# Improving a minibinder against a DUF1659 domain-containing protein

The target is a DUF1659 domain-containing protein from Phascolarctobacterium; the binder is an 85-residue minibinder.

Target: MKGAENMTVSKNPTSLKLSMDVENGTNSLGAMQTKSTSVGSVRLDAEAAKCLAVTEAIGELMSHAVVNVYVTEKAELDKAE

Starting design, the first template: MKKLKKYKIKKPPSVEALAKKEGKDPEELVDEFKDSISDEALNSLVKAMMEVMDLSPEELKEEIEEQLEEALEDFIEELEKKRNN

The predicted pose of the binder on its target:
């Protein structure tokens, strides 16, 4: 064991945010456009498959294909001395 | 017995603009949107969100209302494409 000053920085997740990109047509160059859509905060223990189920349900309402799904973690960094 | 009735959906400016262009009451467009949403689709969204979202029951209702508002805006955009192009 190293001494207390060699205790590392801890990373403590505090929130997760779910968001997605949905298809939003094509531009004049023929490239697919996407629209970024925020969904909201999810529990820290949320399963990825169930997060995808949320985005799928939202996409069904909008009749748009879900392209990308993101979970953004906010975490506190702390020195344990 | 449409469960959608308990959700308050704010009308985005696009609803008002299209309604004026077509000489309709904005509520007619909102009703068309609500008719396009099945109870099964709404139930699937509510169930999925309850399983993962870090929200109180009141916050969940508000989040569902926000998602419906986004869907309404998208519905209006698609409707504009069909009627003005």
């Amino acid at each position: 064991m190293k001494g207390a000053e060699n205790m590392t920085v801890s990373k403590n997740p505090t929130s997760l945010k779910l968001s997605m990109d949905v298809e939003n047509g094509t531009n004049s160059l023929g490239a697919m456009q996407t629209k970024s859509t925020s969904v909201g905060s999810v529990r820290l223990d949320a399963e990825a498959a169930k997060c995808l189920a949320v985005t799928e349900a939202i996409g069904e309402l909008m009749s748009h294909a879900v392209v990308n799904v993101y979970v953004t973690e906010k975490a506190e960094l702390d020195k344990a001395e | 017995m449409k469960k959608l009735k308990k959700y308050k959906i704010k009308k985005p400016p696009s609803v008002e603009a299209l309604a004026k262009k077509e000489g309709k009451d904005p509520e007619e467009l909102v009703d068309e949107f609500k008719d396009s949403i099945s109870d099964e689709a709404l139930n699937s969204l509510v169930k999925a969100m309850m399983e993962v979202m870090d929200l109180s029951p009141e916050e969940l209702k508000e989040e569902i209302e926000e998602q419906l508002e986004e869907a309404l805006e998208d519905f209006i955009e698609e409707l504009e494409k069909k009627r003005n192009n």

Everything said here about structure or binding was computed, and none of it was measured.

## The loop before helix 3, and helix 4 near H64

The first design carried K24R + I37V + K82R, and its predicted affinity was essentially unchanged, so the template stayed. Binder residues 24 and 82 had no lasting contact with the target before or after. I37, in the loop before helix 3, rested against the target's L61, and V37 only grazed it. The shorter side chain probably reaches less far, but the loss did not register in the prediction.

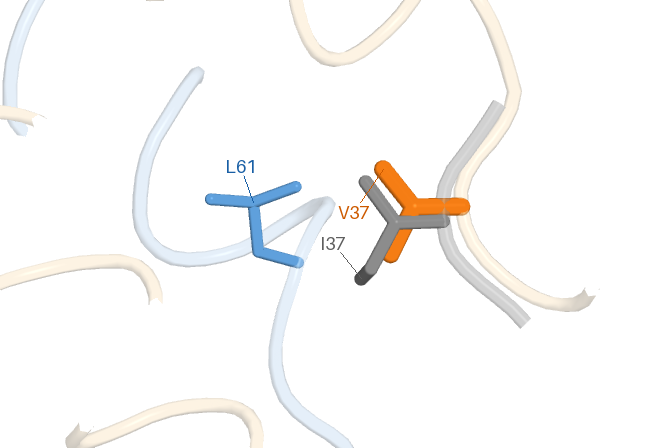
Close-up of I37V, with the old side chain in gray, the new one in orange and the target's L61 in blue. Dashes in these pictures mark polar contacts in a single prediction; some don't hold up in repeat predictions, and the text doesn't count them.

Next came L45M + A48Q + D74E on the same template. This design was predicted to bind more weakly and was dropped. On helix 3, M45 kept the target's I58 but traded A57 for L61, while Q48 still covered A53 and V54. On helix 4, D74 had touched M62 and H64 and hydrogen-bonded to H64. E74 kept that bond and added a salt bridge with K35, but left M62. One possible reason is Q48, which put a polar side chain against nonpolar A53 and V54.

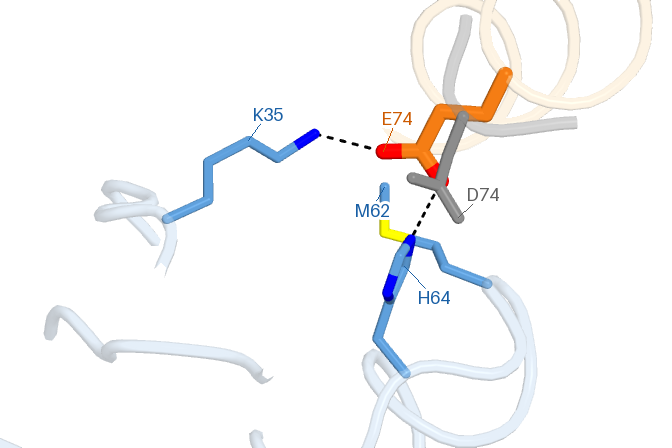
Close-up of D74E with the target's K35, M62 and H64.

E51D + D54E + D74T followed, and the model saw no real difference from the template, which was kept. D51 held the backbone hydrogen bond to the target's R43 but lost the salt bridge with K50, probably because aspartate is shorter. E54, in the loop after helix 3, lost its backbone pairing with S41 and touched only R43. T74 still lay on M62 and H64 without the hydrogen bond. The contacts don't show what made up for these losses.

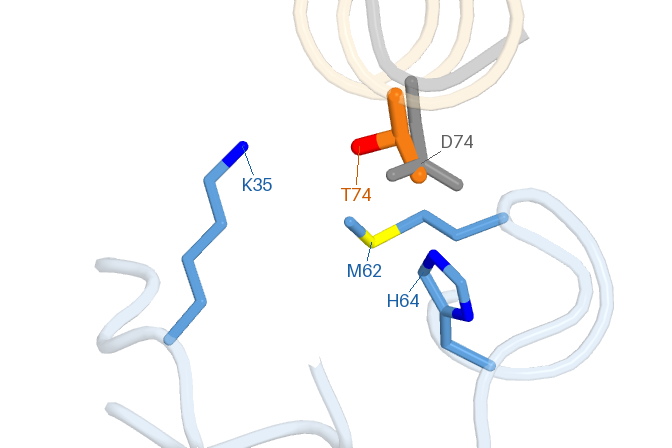
Close-up of D74T with the target's K35, M62 and H64.

## Helix 3 and the loop that follows it

The next design combined I37F + M49A + M53E. It was much less likely to bind, by the model, and the template stood. In the template, I37 met L61, M49 met V54, and M53, in the loop after helix 3, covered V39, G40 and V42 of the target. The model gave no dependable placement for the new design, so its contacts can't be read. A charged glutamate in place of M53 would be expected to suit that mostly nonpolar patch poorly, though the other two replacements may share the blame.

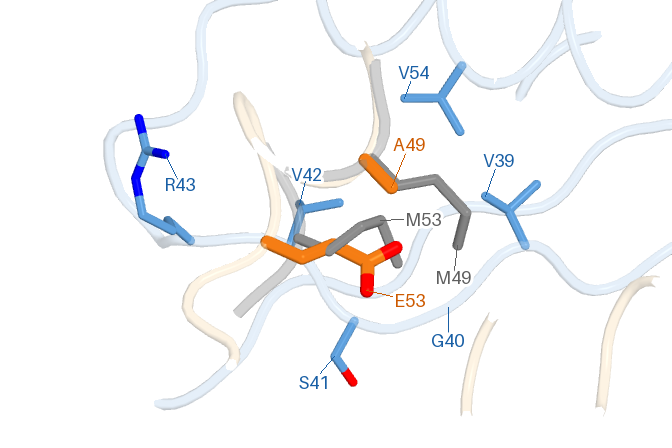
Close-up of M53E and M49A with the target's V39, G40, S41, V42, R43 and V54.

V52Y + D54H + E63M was also predicted to bind much more weakly, and it was not carried forward. V52 sat on helix 3 against the target's A46 and K50, with its backbone paired to that of R43. D54 paired with the backbone of S41, and E63 only brushed V39. Again the binder's position was too uncertain to interpret. Tyrosine is far larger than valine, so crowding at position 52 is a reasonable guess, but no more than that.

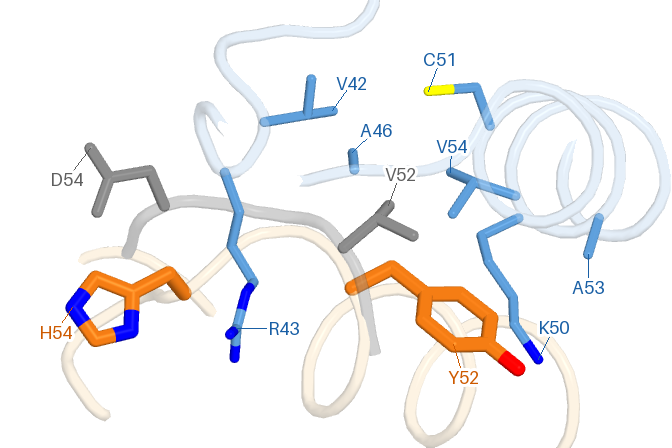
Close-up of V52Y and D54H with the target's V42, R43, A46, K50, C51, A53 and V54.

With L45V + E51Y + E78S, predicted affinity was lower, and the template was retained. V45 kept the target's A57 and I58 and even reached L61. Y51 lost the hydrogen bond to R43 and the salt bridge with K50, touching both residues only lightly. S78, on helix 4, no longer met H64. The likeliest weak point is position 51, where an uncharged tyrosine cannot replace glutamate's attraction to K50.

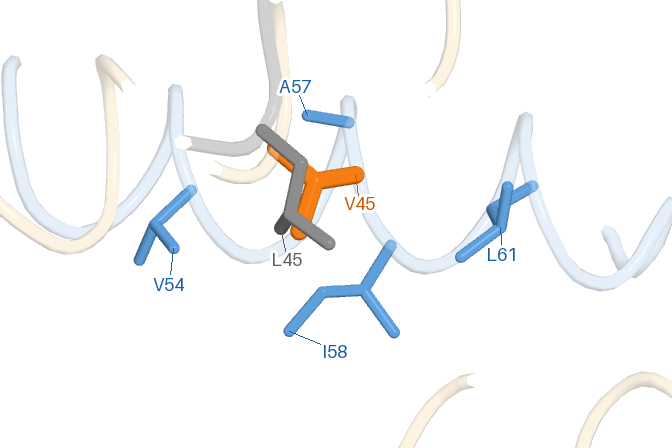
Close-up of L45V with the target's V54, A57, I58 and L61.

E51L + M53F + D74S came next, and this design too was predicted to bind more weakly, leaving the template in place. L51 still lay against the target's K50, but without the salt bridge or the bond to R43. F53 covered everything M53 had and added S41. S74 kept M62 and H64 within reach through hydrogen bonds. Leucine has no charge to offer K50, which may have mattered; the wider contact of F53 did not rescue the design.

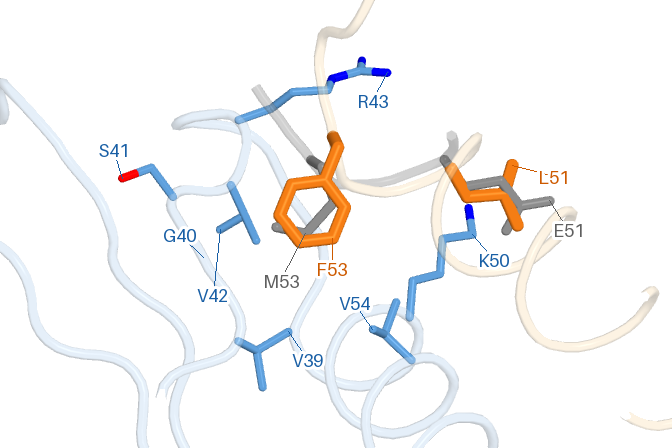
Close-up of M53F and E51L with the target's V39, G40, S41, V42, R43, K50 and V54.

V52M + M53S + Q67T was less likely to bind, by the model, and was set aside. M52 reached more of the target than V52 had, touching L18, V42, C51 and V54, and its backbone pairing with R43 survived. S53 lost the contacts with V39, G40 and V42. T67, on helix 4, stayed on I58 as Q67 had. Serine is small and polar, so the emptied patch under position 53 is a plausible cause.

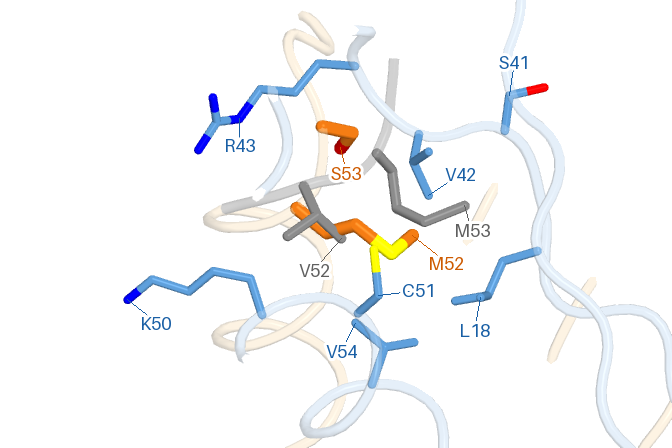
Close-up of V52M and M53S with the target's L18, S41, V42, R43, K50, C51 and V54.

## Helix 4 across V39, I58 and M62

S44N + Q67K + E70M was predicted to bind more tightly, and it became the new template. K67 kept the target's I58, added V39, and hydrogen-bonded through its side chain to the V39 backbone. M70 lay on T37 and M62, where E70 had hardly made contact. N44 gained only a light touch on E60. A nonpolar methionine probably suits M62 better than a charged glutamate, but the three replacements were not separated.

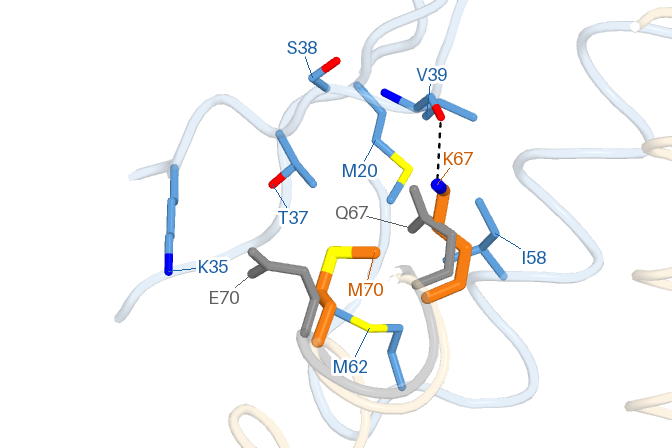
Close-up of Q67K and E70M with the target's M20, K35, T37, S38, V39, I58 and M62.

On that new template, I37L + V52Q + K67F was predicted to bind much more weakly, so it went no further. L37 kept the target's L61. F67 stayed on V39 and I58 but lost the hydrogen bond to the V39 backbone. Q52 kept its backbone pairing with R43, yet gave up V42, A46 and C51. Polar glutamine is probably a poor substitute for valine beside those nonpolar residues, though F67 may also have contributed.

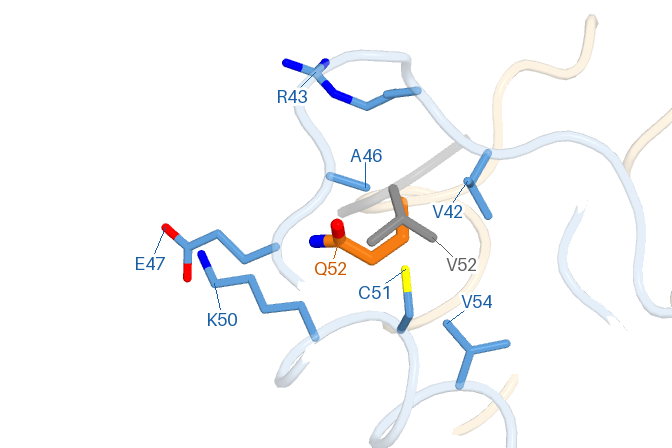
Close-up of V52Q with the target's V42, R43, A46, E47, K50, C51 and V54.

## K50 and the S63–H64 corner

For I37L + E51R + E78D, predicted affinity was lower than the template's, and the template was kept. L37 again met the target's L61. R51 held its backbone bond to R43, but its positive charge now sat close to positively charged K50. D78 kept a hydrogen bond to H64 but lost its packing against S63 and H64. Repulsion between R51 and K50 is the simplest explanation.

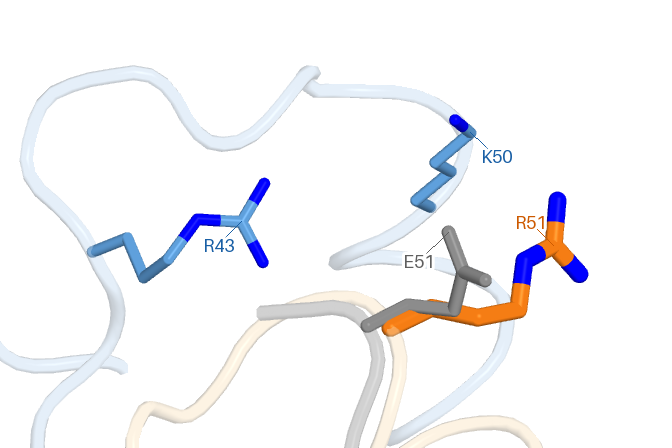
Close-up of E51R with the target's R43 and K50.

A48L + E51L + D74P was predicted to bind more weakly, so nothing was carried over. L48 touched the same A53 and V54 as A48. L51 lost both contact and salt bridge with the target's K50. D74 had been hydrogen-bonding to the backbones of S63 and H64 and to the H64 side chain; P74 kept only a contact with H64. Proline's side chain cannot form hydrogen bonds, which probably hurt here, alongside the loss at position 51.

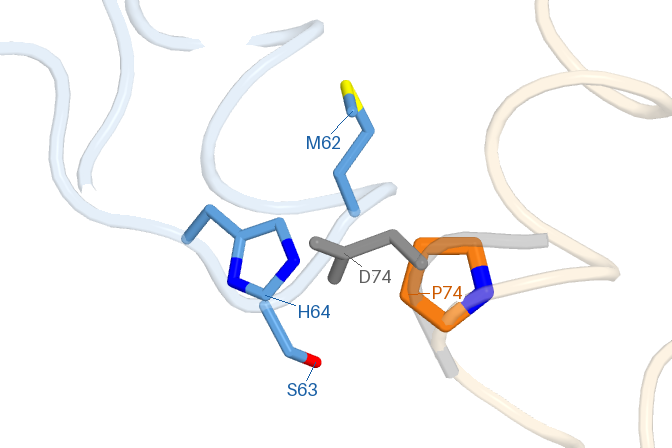
Close-up of D74P with the target's M62, S63 and H64.

M50Q + M70V + A71M left predicted affinity about level, and the template was unchanged. Q50 skimmed R43 just as M50 had. V70 lost the target's T37 and M62, probably because valine is shorter than methionine. M71 kept L61 and added I58 and M62. Gain and loss may have cancelled, but the design can't show that.

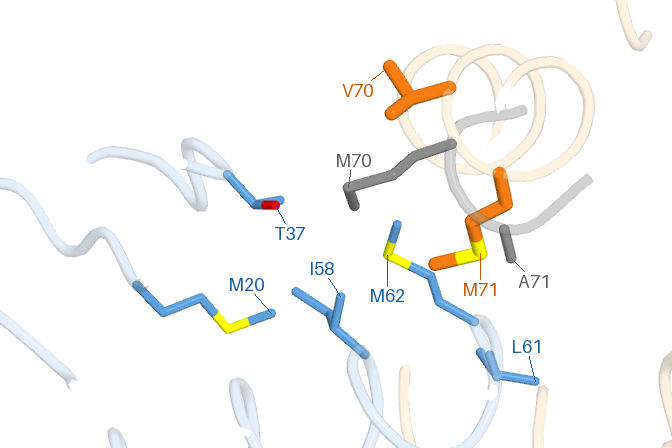
Close-up of A71M and M70V with the target's M20, T37, I58, L61 and M62.

I37H + M53K + L68F was less likely to bind, by the model, and was not adopted. H37 stayed on the target's L61 and hydrogen-bonded to its backbone, and F68 settled on L61 as well. K53 gained a hydrogen bond to the S41 backbone but gave up V39, G40 and V42. Swapping nonpolar contact for a charged side chain at position 53 is the likely cost.

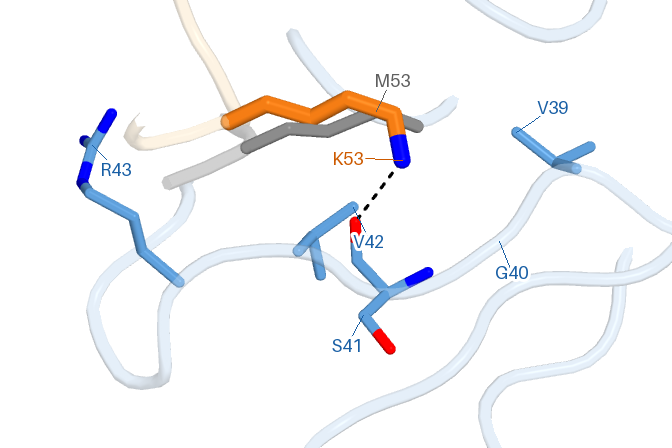
Close-up of M53K with the target's V39, G40, S41, V42 and R43.

N44W + K67W + D74H was predicted to bind more weakly, and the template held. W44 spread over the target's E56, A57 and E60. W67 kept I58 and reached M62, but lost V39 and the hydrogen bond to its backbone. H74 still bonded to H64 but no longer to the S63 backbone. Tryptophan lacks lysine's long, flexible, charged chain, which may be why position 67 lost its hold on V39.

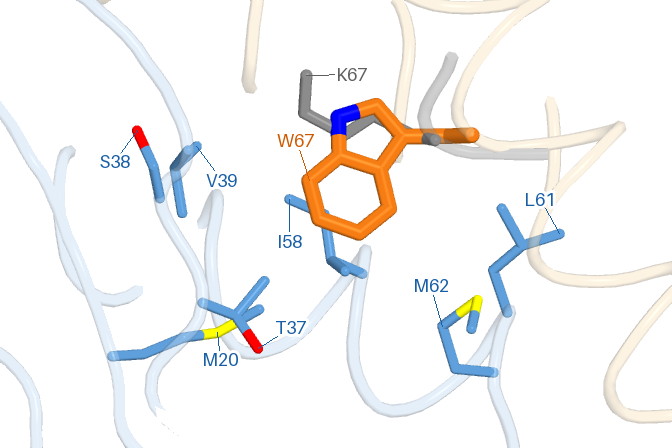
Close-up of K67W with the target's M20, T37, S38, V39, I58, L61 and M62.

## The E60–L61 edge and the far end of helix 4

A41Q + V46A + E62K was predicted to bind more tightly than the template and replaced it. A41 had only skimmed the target's E60 and L61; Q41 lay on L61 and hydrogen-bonded through its side chain to the E60 backbone. Residues 46 and 62 had no steady target contact before or after. Q41 is therefore the likeliest source of the gain, since alanine has no polar group to offer, but it was never tested alone.

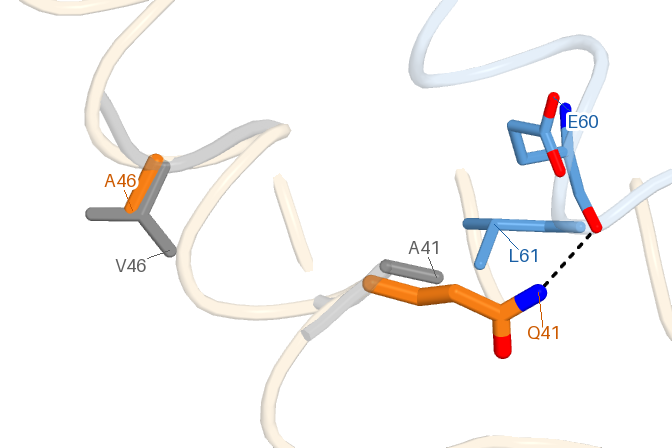
Close-up of A41Q and V46A with the target's E60 and L61.

With Q41E + E78D + K81L on this latest template, predicted affinity hardly moved, and the template stayed. E41 still touched the target's E60 and L61, but lost the hydrogen bond and brought two negative charges together. D78 and L81 each lost a hydrogen bond to H64. All three changes look unfavorable on paper, and the contacts don't explain why the prediction held steady.

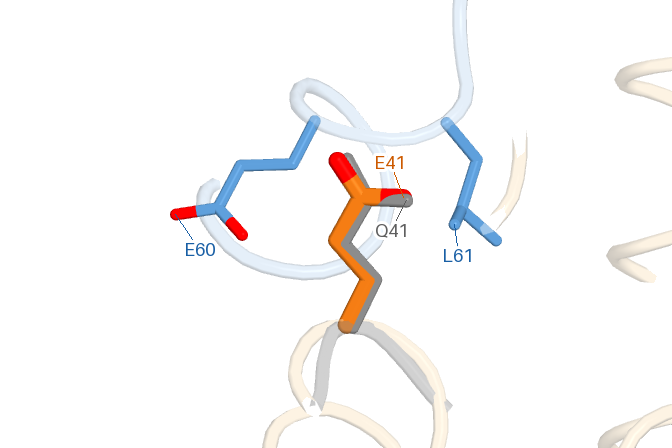
Close-up of Q41E with the target's E60 and L61.

A48I + V52E + A71Y was predicted to bind much more weakly, and it was discarded. In the template, A48 lay on the target's A53 and V54, V52 on V42, A46, K50 and C51, and A71 on L61. No trustworthy arrangement came out for the new design. A charged glutamate among the nonpolar neighbors of V52 is a likely problem, but the bulkier I48 and Y71 could also have done harm.

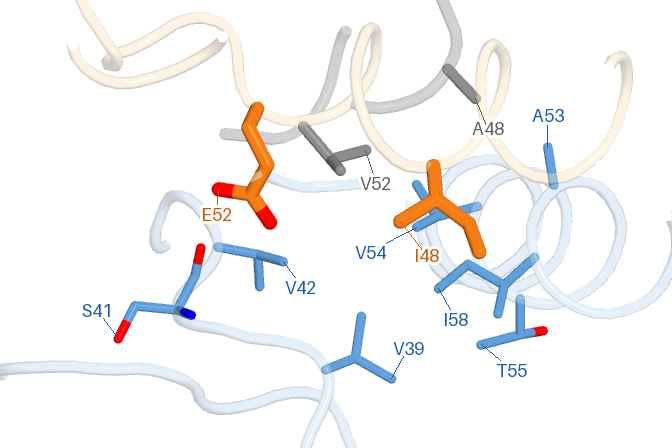
Close-up of V52E and A48I, laid onto the earlier design's pose, with the target's V39, S41, V42, A53, V54, T55 and I58.

L68M + F75L + E77Y was predicted to bind about as well as the template, which was not replaced. Residues 68 and 75 had little to do with the target either way. Y77 lost the salt bridge with the target's K35 but lay against N24 and H64 instead. That new contact may have offset the lost charge pairing.

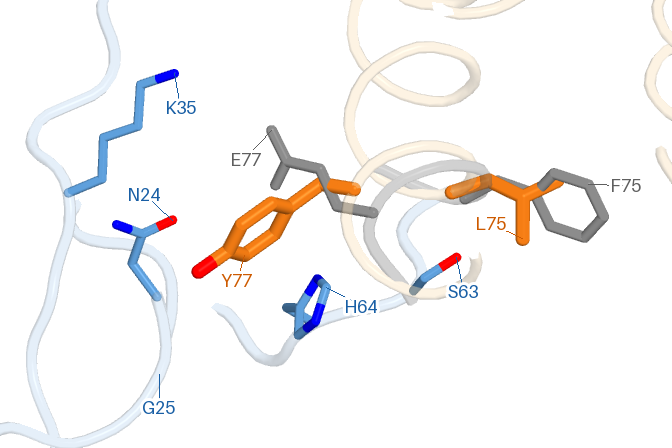
Close-up of E77Y and F75L with the target's N24, G25, K35, S63 and H64.

The best design overall was therefore the template set by A41Q + V46A + E62K, which also carried S44N + Q67K + E70M. It was predicted to bind much more tightly than the starting design.

Best design: MKKLKKYKIKKPPSVEALAKKEGKDPEELVDEFKDSISDEQLNNLAKAMMEVMDLSPEELKKEIEEKLEMALEDFIEELEKKRNN

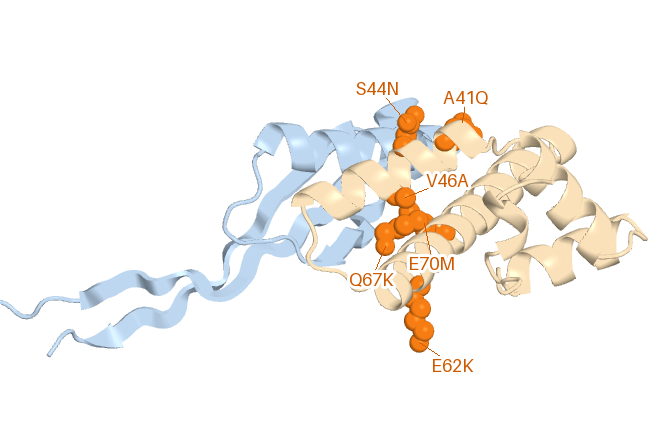
The whole final complex, with the target in pale blue, the binder in pale orange and the side chains that differ from the start as orange spheres.

## What this target wants from a binder

Replacements always came in groups, so these lessons are what the predictions favor, not proven rules.

On helix 3, position 52 favors valine: a medium, nonpolar side chain among the target's V42, A46, K50 and C51. Tyrosine, methionine, glutamine and glutamate all appeared in weaker designs. Position 48 favors small alanine over A53 and V54. Position 51 favors a negative charge near K50; aspartate was tolerated, while tyrosine, leucine and arginine came with losses. Position 41 favors a side chain that reaches E60 and L61, with glutamine the best supported, though glutamate cost little.

In the loops, position 53 favors methionine over V39, G40 and V42. Glutamate, serine and lysine are best avoided, and phenylalanine brought no benefit. Position 37 needs a nonpolar residue on L61, either isoleucine or valine.

On helix 4, position 67 favors lysine, which can touch V39 and I58 and also bond to the V39 backbone; phenylalanine and tryptophan lost that bond. Methionine at position 70 suits T37 and M62, though valine was tolerated in one mixed design. Position 74 favors aspartate for its hydrogen bonds around S63 and H64, with threonine tolerated once and proline a poor choice. Near K35, a negative charge at position 77 is reasonable but apparently not essential.

Above all, more contact did not reliably mean stronger predicted binding: F53, M52 and W44 each touched more of the target, in designs that came out weaker.